The binder covers a surface of TusB, a sulfurtransferase complex subunit from Zhongshania, where a helix lies beside several strands. Hydrophobic side chains fill the middle of this patch, and acidic ones line much of its rim.

Target sequence: MRLHILNSPESLSRCQSLLVETDSLIFIEDAAVLACRQLSGVNADISLYALDDDLKRRGIIAASNVNAVTMEEFVDLCAEHSQCLSW

Starting binder, a 90-residue minibinder: HRRYRSEVRVYREGPPGPYRELVLAYYLDEPVPAEDQPFIRDVEAPVEVKINFVGSIIIVIVRYDPNSPRERREARRAMREIDERIRALL

Structure prediction before any mutation:
Amino acid sequence: MRLHILNSPESLSRCQSLLVETDSLIFIEDAAVLACRQLSGVNADISLYALDDDLKRRGIIAASNVNAVTMEEFVDLCAEHSQCLSW
Amino acid sequence: HRRYRSEVRVYREGPPGPYRELVLAYYLDEPVPAEDQPFIRDVEAPVEVKINFVGSIIIVIVRYDPNSPRERREARRAMREIDERIRALL
Repeated sequence: MRLHILNSPESLSRCQSLLVETDSLIFIEDAAVLACRQLSGVNADISLYALDDDLKRRGIIAASNVNAVTMEEFVDLCAEHSQCLSW
Repeated sequence: HRRYRSEVRVYREGPPGPYRELVLAYYLDEPVPAEDQPFIRDVEAPVEVKINFVGSIIIVIVRYDPNSPRERREARRAMREIDERIRALL
């Protein structure tokens, strides 16, 4: 179970081919724009998160399938996943 | 020339399992410059340490065997050292 941490819109293309159903994605910083987009080719079973502070500072309302998390919840996700990868 | 202030610091311990993780994250107002990263990264520890610099966020993960009192002690010591090094740059 892996947490993929994306910090730019381009990060998704770098990790997309490695995603498996049990993985999670979290969008931070500029990747927050992905939280309001349809993500073609991403398995619907993959859990999607975005850092709420980054959404708010960019004026983004996340799609209903994206869980907006606090910094504390982000750290909890890092601790709960067996592996964290940044892209 | 650069100074930064931590915006948010969070520390957590992960759930029980075959391994347990300590996680520390800082959200800074600017990224850590590449020349400063070794000062944080070059911590020696007898437990697994991963430090990710992701934009303006530093994520520190220390993994240890929860059935080993020595590894638990060493994991906490390593995390304190890394935290102190990050704070020295702020």

All structures and binding outcomes here are computational predictions, and none has been measured.

## Variant 1: position 56

Against the target, arginine in place of Ser56 makes for a worse predicted binder. This loop serine has a backbone hydrogen bond with target Glu29. The variant has no reliable bound structure, so the cause is unclear.

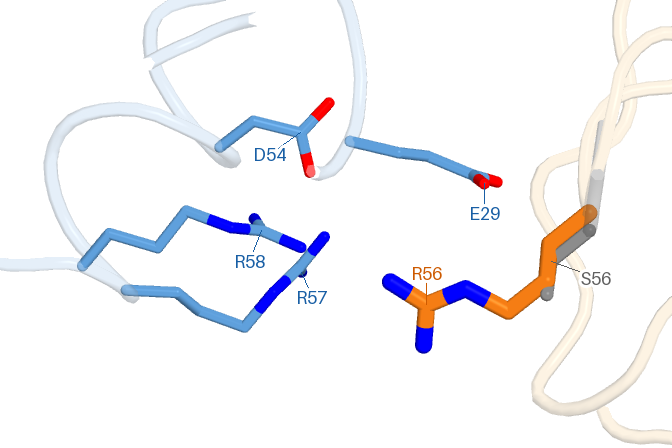
Arginine (orange) in place of binder Ser56 (gray), with target Glu29, Asp54, Arg57 and Arg58 in blue. In every panel, a dashed line is a polar contact in that particular model; the text goes by what most predictions agree on, which may be fewer bonds.

## Variant 2: position 27

With phenylalanine in place of Tyr27, this binder is expected to bind less tightly. The tyrosine, on strand 2, rests against target Leu51, Asp54 and Met71 and hydrogen-bonds to Asp54. The variant cannot be placed with confidence, but the missing hydroxyl suggests that this acidic edge prefers a polar partner.

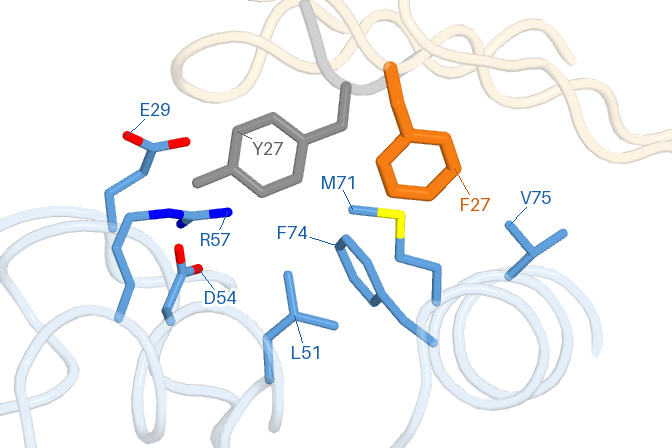
Phenylalanine in place of Tyr27, with target Leu51, Asp54 and Met71.

## Variant 3: positions 7, 14, 15 and 57

The variant with glutamine in place of Glu7, tyrosine in place of Gly14, histidine in place of Pro15 and serine in place of Ile57 loses much predicted affinity. No dependable complex emerges. On strand 1, Glu7 has no steady contact, Gly14 grazes target Ala79 and Pro15 meets target Glu80. Ile57, on strand 4, covers target Ile28 and Phe74. Serine probably suits that hydrophobic spot poorly, though the edits cannot be separated.

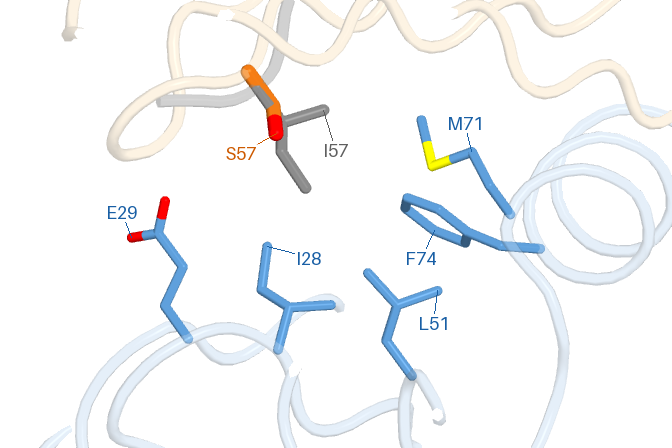
Serine in place of Ile57, overlaid on the earlier design's pose, with target Ile28 and Phe74.

## Variant 4: position 27

For binding to the target, arginine in place of Tyr27 is predicted to be beneficial. The ring's packing and hydrogen bond give way to salt bridges with target Glu29 and Asp54. Pairing with these acids seems to outweigh both the nearby positive charge of target Arg57 and the lost contact between binder Ile57 and target Ile28. This becomes the best design so far.

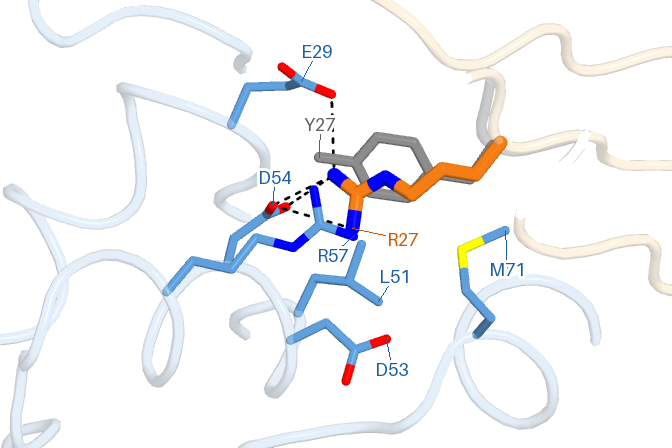
Arginine in place of Tyr27, with target Glu29, Asp54 and Arg57.

## Variant 5: position 12

With glutamate in place of Arg12, the modelled binder appears to bind far less tightly. Arg12, on strand 1, lies along target Glu72 and Val75 and forms a salt bridge with target Asp76. The variant's placement is uncertain, but those acids would plausibly repel another negative charge.

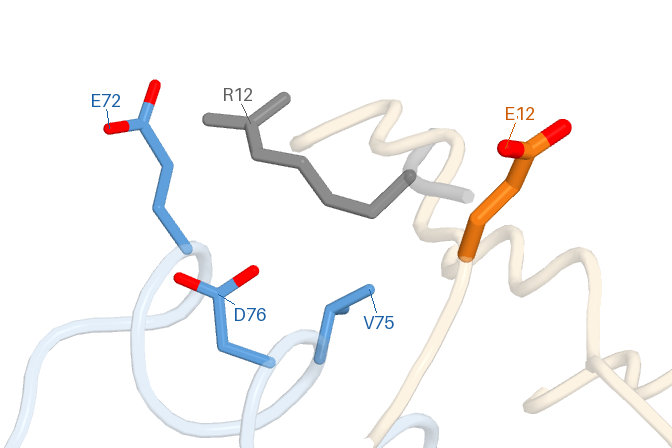
Glutamate in place of Arg12, overlaid on the earlier design's pose, with target Glu72, Val75 and Asp76.

## Variant 6: position 21

Glutamine goes in place of Glu21, and predicted binding rises. On strand 2, the glutamate only brushes the end of the target helix, whereas glutamine hydrogen-bonds to the backbone of target Ala79 and His81. An amide can donate hydrogen bonds to the carbonyls exposed at a helix end and a carboxylate cannot, which likely explains the gain. The edit is kept.

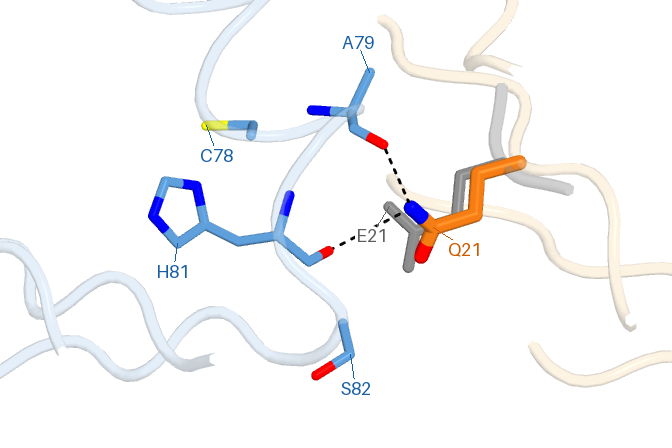
Glutamine in place of Glu21, with target Cys78, Ala79, His81 and Ser82.

## Variant 7: position 50

Against the target, threonine in place of Lys50 makes for an essentially unchanged binder in the prediction. The lysine, on strand 3, hydrogen-bonds to the backbone of target Cys84, while the shorter threonine makes no lasting contact. That bond apparently adds little. The best design so far retains Lys50.

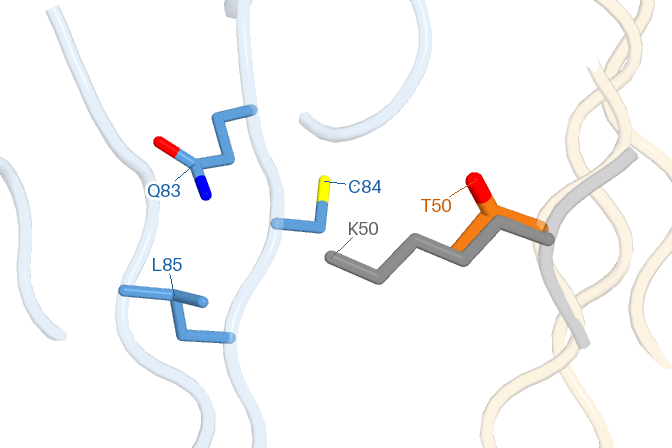
Threonine in place of Lys50, with target Gln83, Cys84 and Leu85.

## Variant 8: position 10

With glutamine in place of Val10, this binder is expected to hold the target less tightly. Either side chain reaches from strand 1 to target Met71, Glu72 and Val75, but a polar amide probably fits that largely nonpolar surface less well. Binder Lys50 also loses its bond to target Cys84.

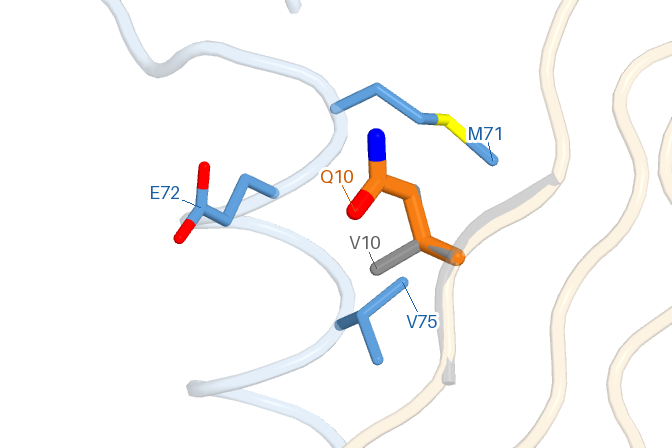
Glutamine in place of Val10, with target Met71, Glu72 and Val75.

## Variant 9: position 23

The variant with proline in place of Val23 loses a great deal of computed affinity. Valine nestles against target Val75, Cys78 and Ala79, of which proline keeps only Val75. The binder shifts: its Val10 leaves target Met71 and Val75 and its Arg12 leaves Val75, while its Ala25 and Ile61 pick up target Met71 and Ala79, respectively. Proline lacks a backbone amide hydrogen and may distort strand 2.

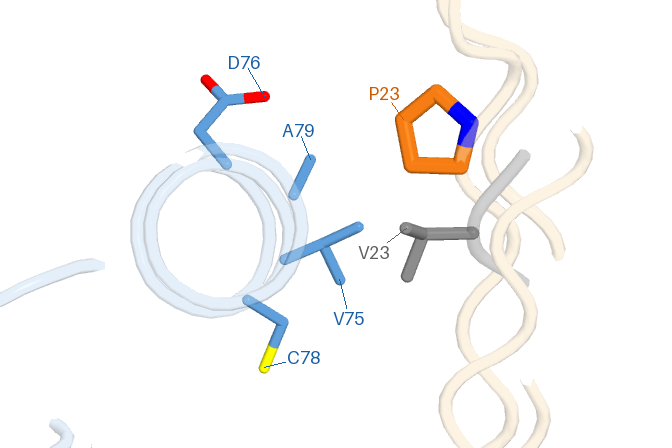
Proline in place of Val23, with target Val75, Cys78 and Ala79.

## Variant 10: positions 8, 12, 21 and 50

For predicted binding, combining phenylalanine in place of Val8, tyrosine in place of Arg12, glutamate in place of Gln21 and threonine in place of Lys50 is strongly detrimental. Phe8 keeps target Met71 and adds Glu72, and Tyr12 trades the salt bridge with target Asp76 for hydrogen bonding. Positions 21 and 50 lose their bonds to the target backbone, and binder Val10 and Val23 lose some packing. Undoing Gln21 probably contributes, whereas Thr50 alone is neutral. The share of the aromatic edits is unknown.

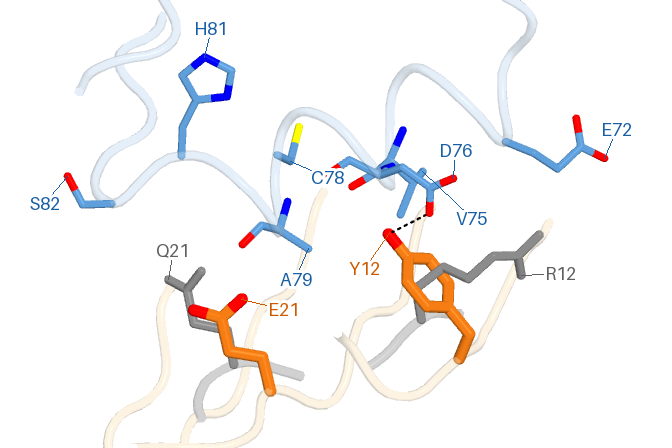
Tyrosine in place of Arg12 and glutamate in place of Gln21, with target Val75, Asp76, Ala79 and His81.

## Variant 11: positions 15, 16, 33 and 56

With arginine in place of Pro15, alanine in place of Pro16, leucine in place of Pro33 and arginine in place of Ser56, the modelled binder appears to bind more tightly. Arg15 loosens the proline's contact with target Glu80, Ala16 now skims the helix end, and loop position 33 stays clear of the target. Arg56 keeps the backbone hydrogen bond with target Glu29 but sits near the like charge of target Arg57.

Elsewhere, binder Arg12 adds packing against target Asp76, binder Gln21 bonds to the backbone of target Cys78, and binder Arg27 switches from target Asp54 to Asp53. All four edits carry forward, and none can be credited alone. Arg56 by itself is unfavorable in the starting design, so either its context matters or the other edits outweigh it.

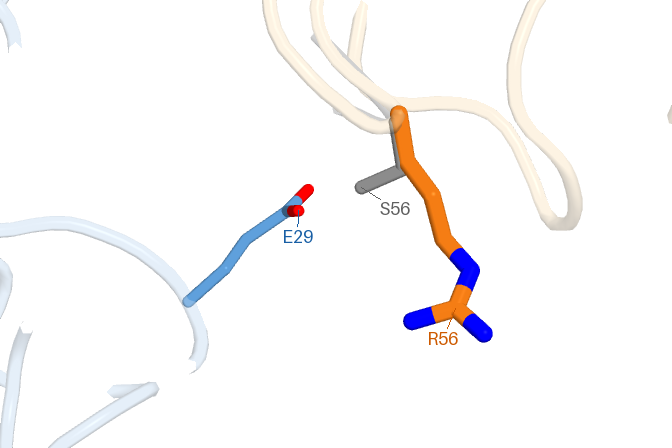
Arginine in place of Ser56, with target Glu29.

## Variant 12: positions 16, 21, 25 and 52

Serine goes in place of Ala16, lysine in place of Gln21, leucine in place of Ala25 and glutamine in place of Asn52, and predicted binding drops. Ser16 stays peripheral, and Lys21 loses the hydrogen bond to target Ala79. Leu25 turns a light touch into packing with target Met71, Phe74 and Val75, while Gln52 gains hydrogen bonds to target Cys84 and Ser86. However, binder Arg12, Val23 and Ile59 lose packing against target Asp76, Cys78 and Phe74, respectively. The larger side chains may displace more useful contacts.

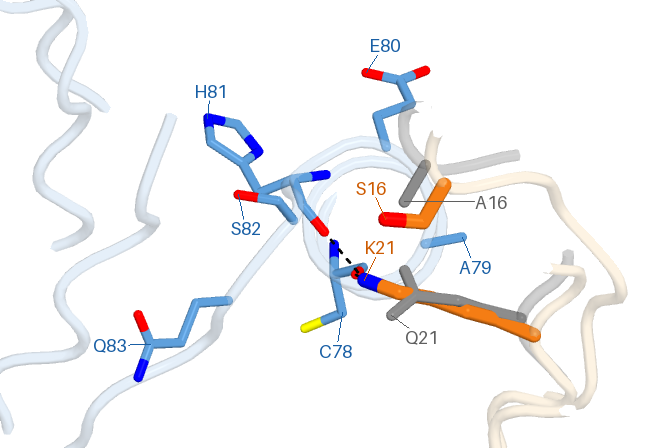
Lysine in place of Gln21 and serine in place of Ala16, with target Cys78, Ala79, His81 and Ser82.

## Variant 13: position 63

Against the target, phenylalanine in place of Arg63 makes for a weaker predicted binder. The arginine, on strand 4, hydrogen-bonds to the backbone of target Ser82, which the ring merely grazes. Binder Gln21 and Lys50 also lose their bonds to target Cys78 and Cys84. This edge seems to favor a hydrogen-bond donor.

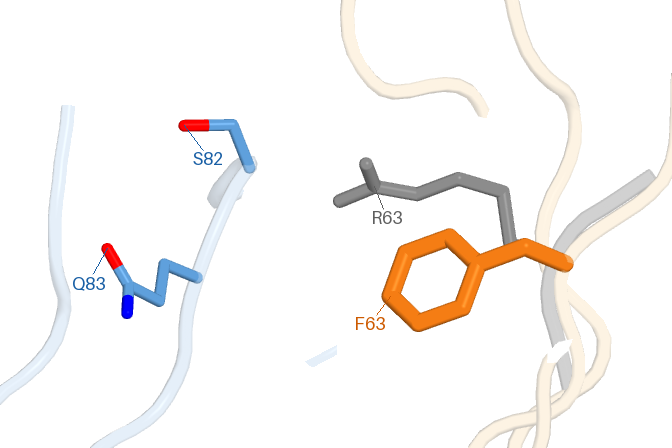
Phenylalanine in place of Arg63, with target Ser82 and Gln83.

## Variant 14: positions 12, 27, 54 and 61

With tyrosine in place of Arg12, lysine in place of Arg27, leucine in place of Val54 and phenylalanine in place of Ile61, this binder is expected to bind far less tightly. Beforehand, the arginines pair with target Asp76 and Asp53, Val54 fits against target Asn7, Ile28 and Ser86, and Ile61 meets target Cys84. Crowding or weaker charge pairing could be responsible, but the variant yields no trustworthy structure to settle this.

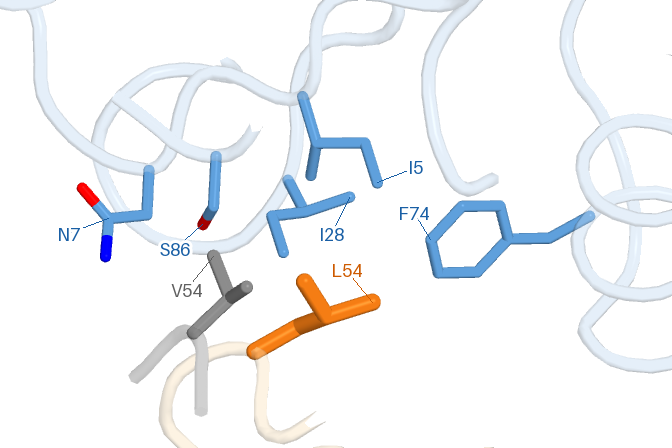
Leucine in place of Val54, with target Ile5, Asn7, Ile28 and Ser86.

## Variant 15: position 44

The variant with leucine in place of Glu44 gains predicted affinity. Neither residue at this loop position steadily touches the target, and binder Lys50 loses its bond to target Cys84, so the contacts do not explain the gain. The edit is kept.

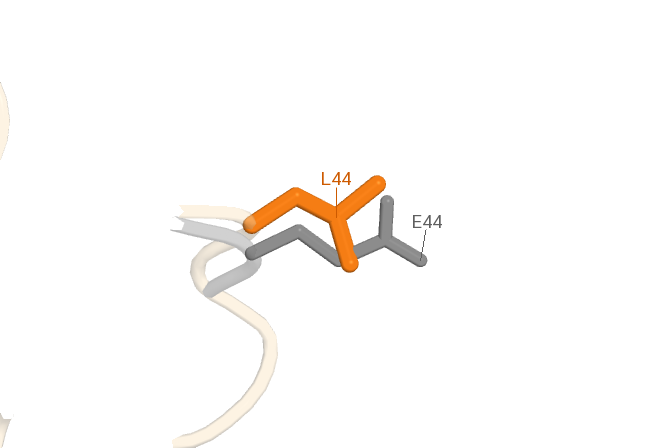
Leucine in place of Glu44, with no target residue near enough to draw.

## Variant 16: position 12

For binding to the target, glutamine in place of Arg12 is predicted to be about neutral. The salt bridge with target Asp76 becomes a hydrogen bond, and glutamine still touches target Val75 while bonding to the backbone of target Glu72. A positive charge thus seems dispensable here. The best design so far keeps Arg12.

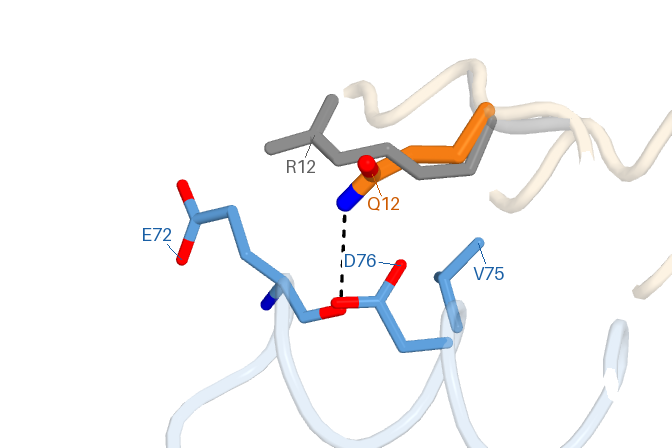
Glutamine in place of Arg12, with target Glu72, Val75 and Asp76.

## What the target wants

The best design overall is variant 15, predicted to bind far better than the start. It carries Arg15, Ala16, Gln21, Arg27, Leu33, Leu44 and Arg56.

Final sequence: HRRYRSEVRVYREGRAGPYRQLVLAYRLDEPVLAEDQPFIRDVLAPVEVKINFVGRIIIVIVRYDPNSPRERREARRAMREIDERIRALL

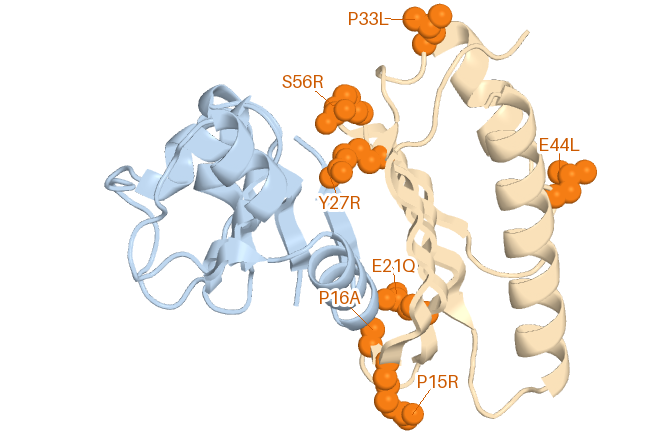
The final complex, with the target pale blue, the binder pale orange and side chains that differ from the start as orange spheres.

The predictions favor a hydrophobic center of valines and isoleucines on the binder's strands. Binder Val8, Val10 and Val23 cover the target helix around Met71, Val75 and Ala79. Binder Ile57, Ile59 and Ile61 meet target Phe74, Cys78 and Cys84, and binder Val54 sits by target Ile5 and Ile28.

At the rim, they favor hydrogen-bond donors and positive charge. Binder Gln21 and Arg63 engage the target backbone at and just past the helix end, binder Arg27 pairs with target Asp53, and either arginine or glutamine at binder position 12 suits target Asp76. Binder Arg56 ends up in a salt bridge with target Glu29, but is favored only alongside other edits.

The predictions argue against acids at binder positions 12 and 21, glutamine at 10, proline at 23, and phenylalanine at 27 or 63. Enlarging the central side chains or putting serine at binder position 57 also looks unfavorable, though that evidence comes only from combined edits.